Substitutions in a nanobody against a fruit fly fibrinogen-like domain

A histidine on one of the target's strands sat amid the binding site, offering both a ring to pack against and nitrogens for hydrogen bonds. Around it lay leucines, a methionine, several charged residues and a short loop. The target was a fibrinogen C-terminal domain-containing protein from Drosophila gunungcola, and the binder was a nanobody.

Target sequence: MTIQKRFDGSLSFDRKWEDYKIGFGHIQSEFFIGLEAINRITERHQHELLISITDINGQSAHALYENFQIGRENEGYALKSLGKYSGLAGDFLSHQLHKKFTTLDKNNDANYNLNCARDGNGGYWYNGCMDKNLNAKYYASGFPWGQTMLRSIIMMIRPK

Starting nanobody: QVQLQESGGGLVQAGGSLRLSCKASGITFSTFTMTWYRQAPGKERELVALITSDGRIFTVDSVKGRFTISRDNVQNTVYLEMNNLKPEDTAVYYCNAEESSRGLSYWGQGTQVTVSS

Folding the sequences together gives this model.
Amino acid sequence: MTIQKRFDGSLSFDRKWEDYKIGFGHIQSEFFIGLEAINRITERHQHELLISITDINGQSAHALYENFQIGRENEGYALKSLGKYSGLAGDFLSHQLHKKFTTLDKNNDANYNLNCARDGNGGYWYNGCMDKNLNAKYYASGFPWGQTMLRSIIMMIRPK
Amino acid sequence: QVQLQESGGGLVQAGGSLRLSCKASGITFSTFTMTWYRQAPGKERELVALITSDGRIFTVDSVKGRFTISRDNVQNTVYLEMNNLKPEDTAVYYCNAEESSRGLSYWGQGTQVTVSS
Repeated sequence: MTIQKRFDGSLSFDRKWEDYKIGFGHIQSEFFIGLEAINRITERHQHELLISITDINGQSAHALYENFQIGRENEGYALKSLGKYSGLAGDFLSHQLHKKFTTLDKNNDANYNLNCARDGNGGYWYNGCMDKNLNAKYYASGFPWGQTMLRSIIMMIRPK
Repeated sequence: QVQLQESGGGLVQAGGSLRLSCKASGITFSTFTMTWYRQAPGKERELVALITSDGRIFTVDSVKGRFTISRDNVQNTVYLEMNNLKPEDTAVYYCNAEESSRGLSYWGQGTQVTVSS
């Protein structure tokens, strides 16, 4: 089941809490399925998370997390579990474990001096401002990813 | 020397079927995650389906129910069975082998699939 897709920057991820909750975009194009849907699916049954990334040079890799679950809205949709990591994309989510979701209009980040979702960086499970953010602002060539740029991402879940 | 060799591509009418194969040599195939990607002209390479070393499968929604990934660890081969093909499935299909604990990633040269309307 695909829960998010980015490949051309046609869809803004600079969205408020309600949009991230209910989902946005179109399943045949760029989209985010919604935090409420992800919570309902992962709360009911254990799921694995696959994240496939492709950089601006066409190099592709994946990250696999064997026990993906997020909390309910009253828990800030916190990243509750990830399980065992594998893949060559790098373990860019484990540092966010147990962090609540933050959007430009709802700061749940423990760093009260800065809302990292402002300035167009999108909603995310922030733990301070990071350089590997799947929802970062998409520029003409892609979006920032550490020392490089990503062209595309796809996030998928499956029942375990 | 590691080699991944794709085969089984070709020209097929819409609604038709093809079976792609990717035979691996020079690796311990059973420990690798195998992935099919595709790239249409002027488009970015995209994931199609992935099968882990222990048989867990991810398939993108656009081909779910039409494409089936499988592996044969005796023949060191990953397959992509493609049914009900559509013109939008036209692409070069690439096989990838990835082994996370050793940081290994290998690519085949690709096989062309062309679906005529």

Residues are numbered sequentially along each chain, not by an antibody scheme. All structures and outcomes were computed predictions, not measurements. Each trial altered the incumbent, meaning the best design so far.

Trial 1. The nanobody's isoleucine 57 was changed to proline and glycine 103 to arginine. In CDR2, Ile57 had hydrogen-bonded through its backbone to target Arg158, while Gly103 in CDR3 grazed target Leu88. The variant was a poorer predicted binder and was set aside. Pro57 kept the bond and Arg103 packed against Leu88, while nanobody Phe58 traded target Met156 for Glu48. These shifts did not clearly explain the decline.

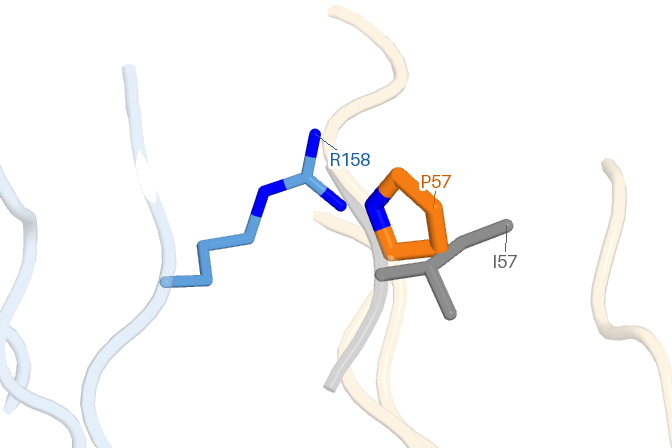
Isoleucine 57 to proline beside Arg158, with the old side chain gray, the new one orange and the target blue. In every panel, a dashed line is a polar contact in that particular model; the discussion ignores those that don't recur across predictions.

Trial 2. Threonine 59 in CDR2 became isoleucine, and glycine 103 became proline. They had only brushed target Met156 and Leu88, respectively. The result was a far poorer predicted binder, with no reliable placement on the target. So little contact was at stake that backbone strain, perhaps from proline, seemed a possible cause.

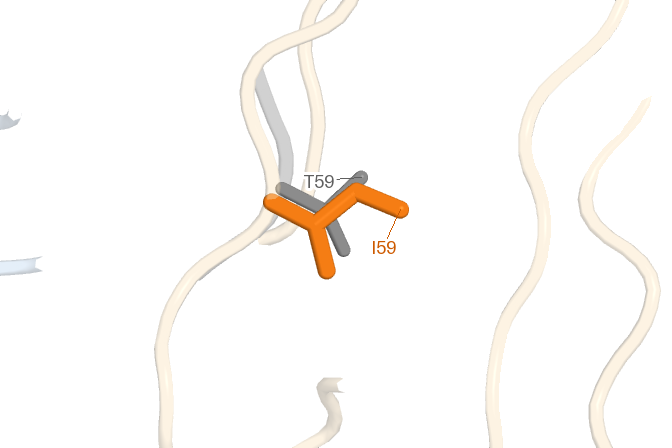
Threonine 59 to isoleucine, with no target residue near enough to draw.

Trial 3. This trial paired arginine 56 to lysine with glutamate 98 to leucine. Arg56 in CDR2 had formed salt bridges with target Glu48 and Glu66, and Glu98 in CDR3 had hydrogen-bonded to target His62 and the Leu88 backbone. The pair made a far poorer predicted binder, whose position was uncertain. Leucine's side chain cannot hydrogen-bond, and lysine spans two carboxylates less readily than arginine, so either could have been responsible.

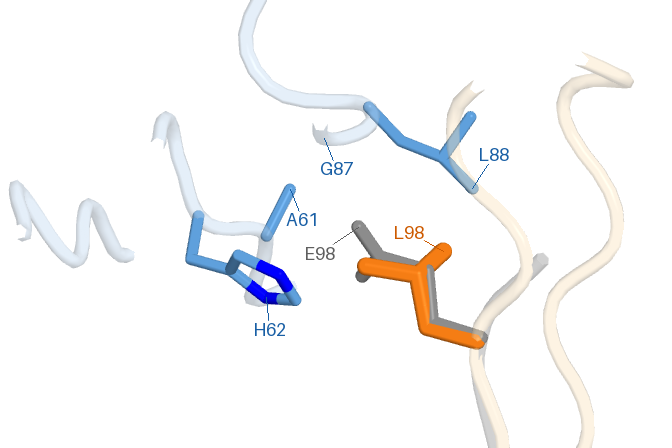
Glutamate 98 to leucine near target His62, Gly87 and Leu88.

Trial 4. The sole substitution was phenylalanine 58 to leucine. The CDR2 ring had rested against target Leu50, Leu64, Met156 and Arg158. The nanobody became a far poorer predicted binder and no longer docked convincingly. Since leucine is also hydrophobic, this patch probably needed the ring's breadth and flatness.

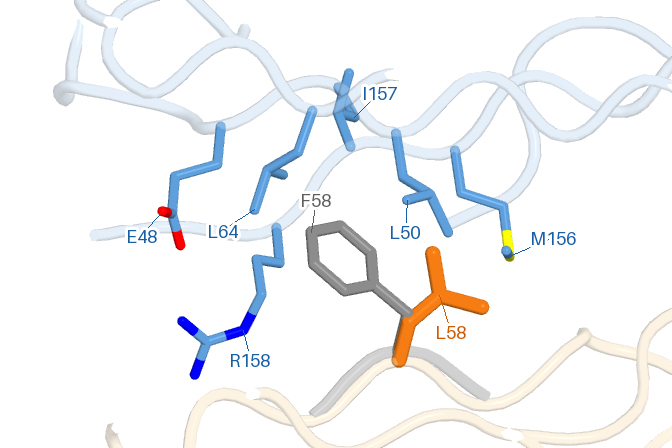
Phenylalanine 58 to leucine among target Leu50, Leu64, Met156 and Arg158.

Trial 5. Isoleucine 57 went to arginine and serine 100 to glycine. Ile57 had made its backbone bond to target Arg158, while Ser100 in CDR3 lay against target Ser86 and Gly87, hydrogen-bonding to the latter's backbone. This was a far poorer predicted binder, lacking a dependable pose. Glycine may have loosened CDR3, or the new arginine may have repelled Arg158.

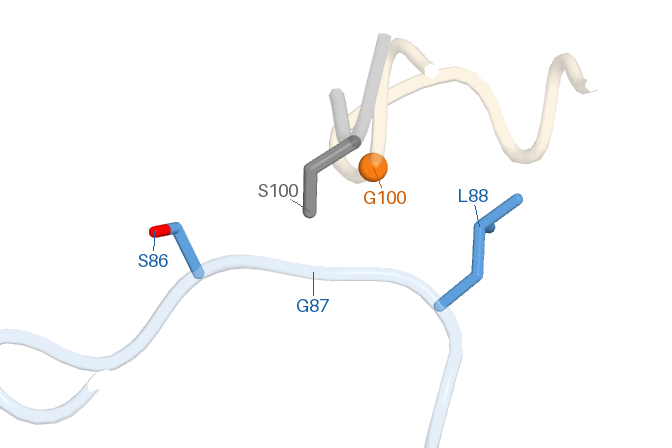
Serine 100 to glycine beside target Ser86, Gly87 and Leu88.

Trial 6. Arginine 56, partner of target Glu48 and Glu66, was changed to glutamate. Glutamate 98, which bonded to target His62 and Leu88, was changed to serine. A far poorer predicted binder resulted, with no trustworthy complex. Plausibly, the reversed charge repelled the two target glutamates, serine fell short of its partners, or both.

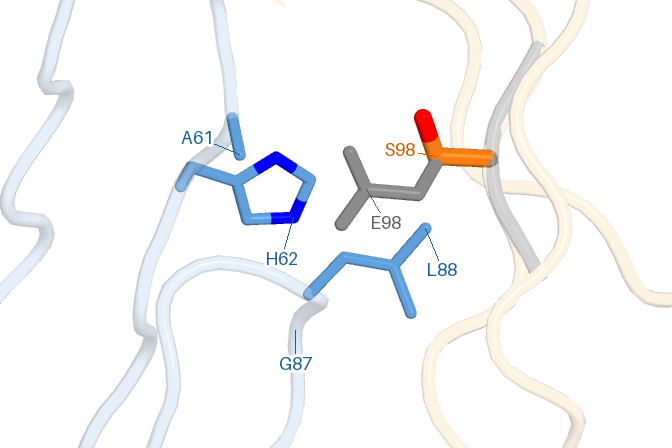
Glutamate 98 to serine near target His62, Gly87 and Leu88.

Trial 7. Arginine 56 to lysine was combined with serine 100 to methionine, altering the residues that met the target's glutamate pair and its Ser86–Gly87 loop. The variant was a far poorer predicted binder and could not be placed with confidence. Lysine preserved the charge but perhaps not the geometry, while methionine replaced a hydroxyl with bulk.

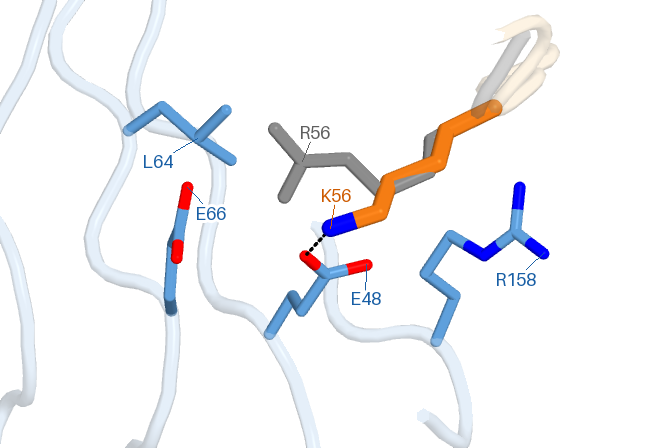
Arginine 56 to lysine near target Glu48, Glu66 and Arg158.

Trial 8. The nanobody's leucine 50 became valine, serine 100 became threonine, and glycine 103 became arginine. Its Leu50, in CDR2, had touched the target's Leu50 and His62. Ser100 had met target Ser86 and Gly87, and Gly103 had skimmed Leu88. Together they made a better predicted binder, which became the incumbent. Val50 and Thr100 kept the old contacts, including the Gly87 hydrogen bond, and Arg103 packed against Leu88. Target His62 gained a hydrogen bond from nanobody Thr35 but lost one from Glu98, along with packing from Thr33. The fit may have become snugger, though no single substitution could be credited.

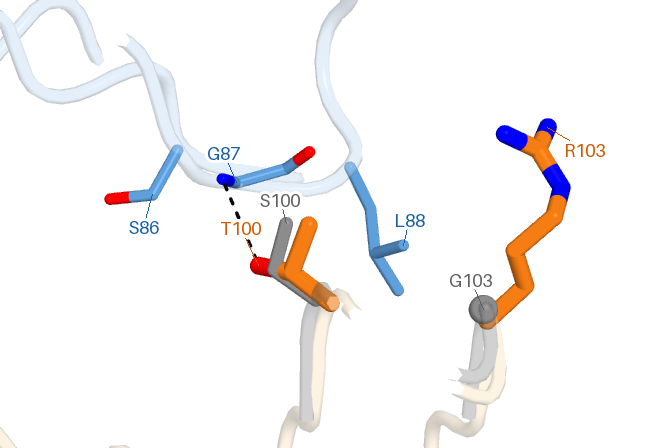
Serine 100 to threonine and glycine 103 to arginine beside target Ser86, Gly87 and Leu88.

Trial 9. Isoleucine 57 to proline was paired with phenylalanine 58 to tyrosine. Ile57 had bonded to target Arg158, and Phe58 had covered target Leu50, Leu64, Met156 and Arg158. This was a better predicted binder, and both substitutions were carried forward. Pro57 only grazed Arg158, while Tyr58 exchanged Leu64 for target Ile157 and kept the rest. Retaining a ring probably preserved the packing, but the contacts did not account for the gain. Proline 57 had now appeared in both a loss and a win, so its companions mattered.

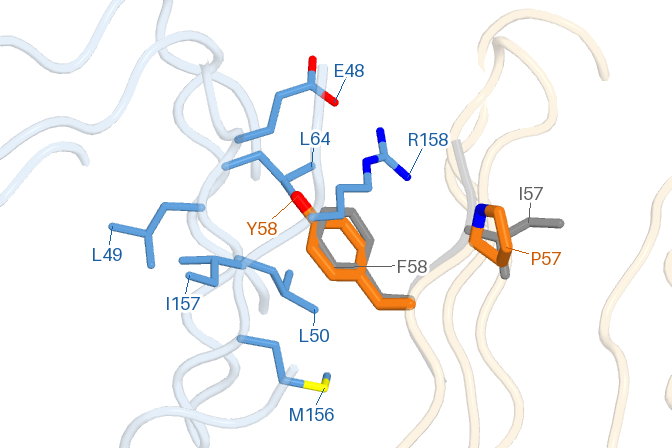
Phenylalanine 58 to tyrosine and isoleucine 57 to proline near target Glu48, Leu50, Met156 and Arg158.

Trial 10. Arginine 56 went to threonine, tyrosine 58 to tryptophan, and serine 105 to aspartate. Arg56 had paired with target Glu48 and touched Arg158, Tyr58 had covered the patch around target Met156, and Ser105 in CDR3 had brushed Leu88. The outcome was a far poorer predicted binder without a credible pose. The missing salt bridge, the larger ring or the added negative charge could each have contributed.

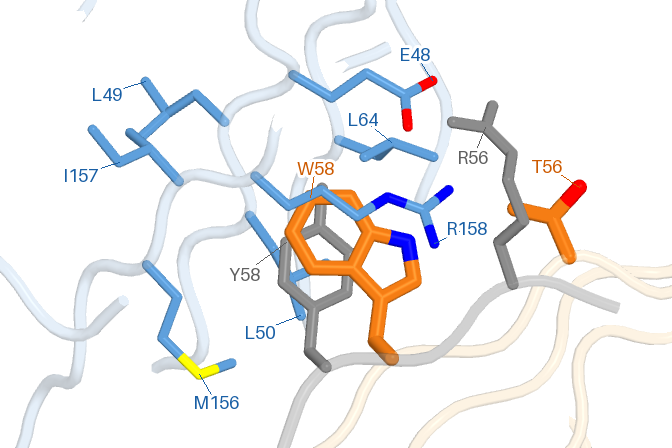
Tyrosine 58 to tryptophan and arginine 56 to threonine near target Glu48, Leu50, Met156 and Arg158.

Trial 11. Glutamate 98 alone was changed to aspartate. In the incumbent it packed against target His62 and Leu88 and hydrogen-bonded to both backbones. The variant proved a far poorer predicted binder, and its placement was unresolved. The charge was unchanged and the side chain just one carbon shorter, suggesting that reach was essential.

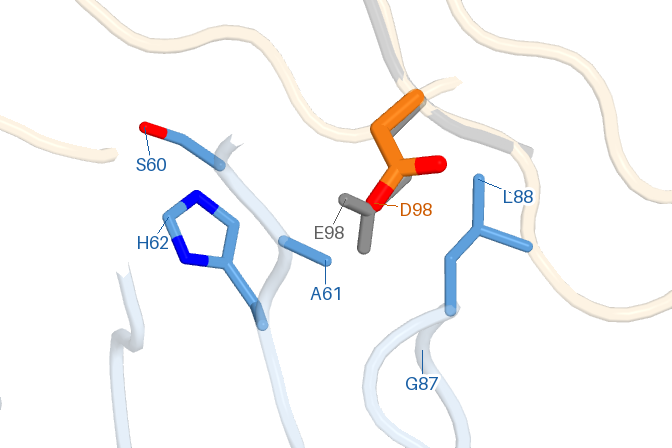
Glutamate 98 to aspartate near target Ser60, His62 and Leu88.

Trial 12. Serine 105, in only glancing contact with target Leu88, became proline. This gave a far poorer predicted binder with no well-defined complex. That faint contact could hardly explain the result. More likely, proline's restricted backbone distorted the base of CDR3.

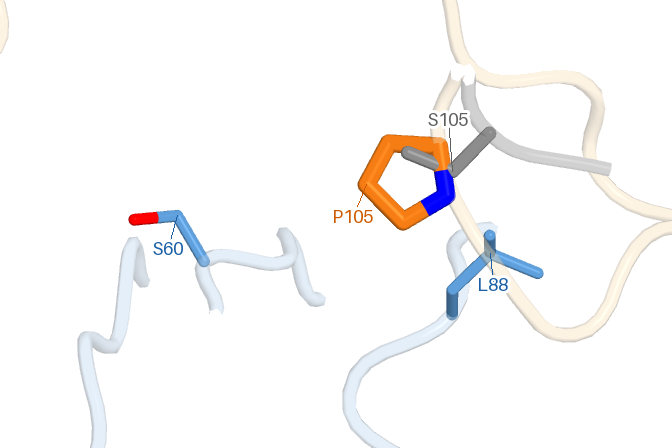
Serine 105 to proline near target Ser60 and Leu88.

Trial 13. Tyrosine 58 was changed to methionine and threonine 100 to glutamine. Tyr58 had lain against target Leu50, Met156, Ile157 and Arg158, and Thr100 against Ser86 and Gly87, bonding to the Gly87 backbone. The design was a far poorer predicted binder. Both new residues kept the same neighbours, but Gln100 lacked the hydrogen bond. That loss, or a flexible chain replacing a rigid ring, may have been the cause.

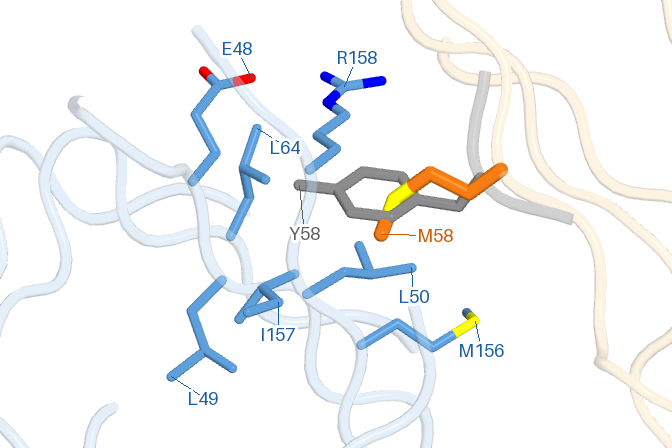
Tyrosine 58 to methionine among target Leu50, Met156, Ile157 and Arg158.

Trial 14. Threonine 33 in CDR1, which scarcely reached target His62 and Leu64, became methionine. The nanobody was a better predicted binder and took over as the incumbent. Met33 packed against both residues, and nanobody Arg56 regained its salt bridge with target Glu66. The longer nonpolar side chain probably filled space that threonine had left open.

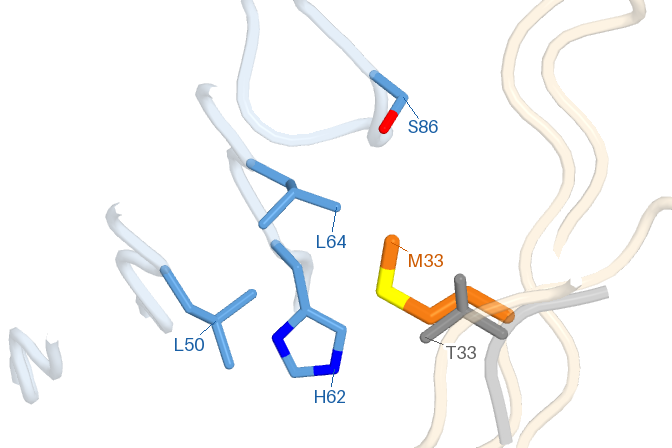
Threonine 33 to methionine near target Leu50, His62, Leu64 and Ser86.

Trial 15. Threonine 35 went to tyrosine and arginine 103 to serine. Thr35 in CDR1 had hydrogen-bonded to target His62, and Arg103 had leaned on target Leu88. The pair yielded a far poorer predicted binder that found no reliable position. Tyrosine may have crowded the histidine, and serine offered little surface to the leucine.

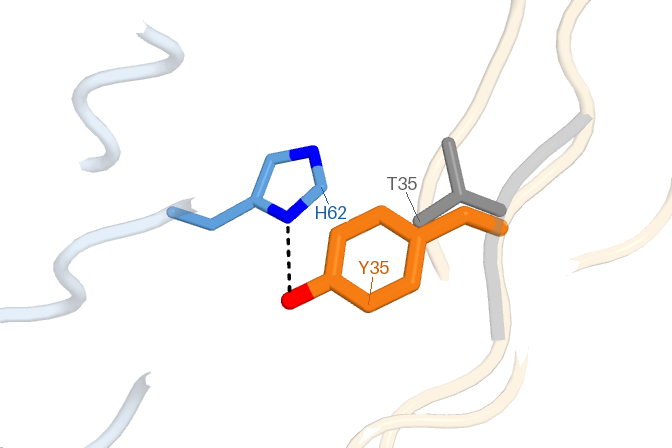
Threonine 35 to tyrosine beside target His62.

Trial 16. Threonine 52 became aspartate and tyrosine 58 became valine. Thr52 in CDR2 had grazed target Leu64. Tyr58 by now hydrogen-bonded to target Glu48 as well as covering Leu50, Leu64, Met156 and Arg158. This was a far poorer predicted binder, with an uncertain pose. Valine probably left the patch underfilled, and a charge beside Leu64 may have added a penalty.

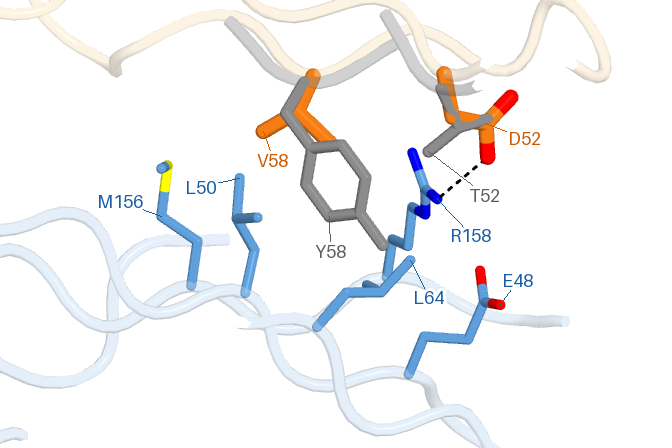
Tyrosine 58 to valine and threonine 52 to aspartate near target Glu48, Leu50, Leu64 and Met156.

Trial 17. Threonine 35 was changed to valine, arginine 56 to proline, and tyrosine 58 to leucine. On the target, they had respectively engaged His62, the Glu48–Glu66 pair, and Glu48 with the hydrophobic patch. The variant was a far poorer predicted binder and had no convincing pose. None of the new side chains could make the old polar bonds, a likely reason, though the blame could not be divided.

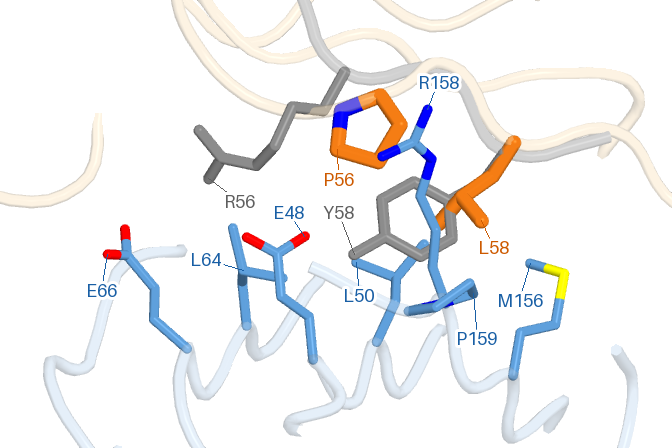
Tyrosine 58 to leucine and arginine 56 to proline near target Glu48, Leu50, Glu66 and Arg158.

The best design came from trial 14. It carried Met33, Val50, Pro57, Tyr58, Thr100 and Arg103, and was a far better predicted binder than the start, with a confidently modelled interface.

Final nanobody: QVQLQESGGGLVQAGGSLRLSCKASGITFSTFMMTWYRQAPGKERELVAVITSDGRPYTVDSVKGRFTISRDNVQNTVYLEMNNLKPEDTAVYYCNAEETSRRLSYWGQGTQVTVSS

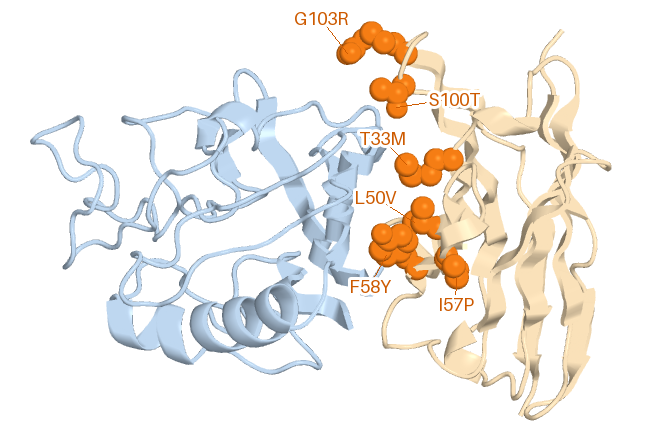
The final complex, with the target pale blue, the nanobody pale orange and the substituted side chains as orange spheres.

The predictions favored a phenylalanine or tyrosine ring at nanobody position 58 over target Leu50, Leu64 and Met156, and a full-length glutamate at 98 reaching target His62 and Leu88. They also favored methionine at 33, packed against His62 and Leu64. Single substitutions supported these three positions. Combined substitutions gave weaker support for arginine at 56 facing target Glu48 and Glu66, threonine at 35 bonding to His62, and a small hydroxyl side chain at 100 beside Gly87. Valine 50, proline 57 and arginine 103 helped only as parts of combinations, if at all. The framework contacts, including nanobody Glu44 with target Arg151, went untested. The predictions argued against losing the ring at 58, shortening the acid at 98, removing these polar partners, or placing proline at 105, where even a residue with little target contact mattered.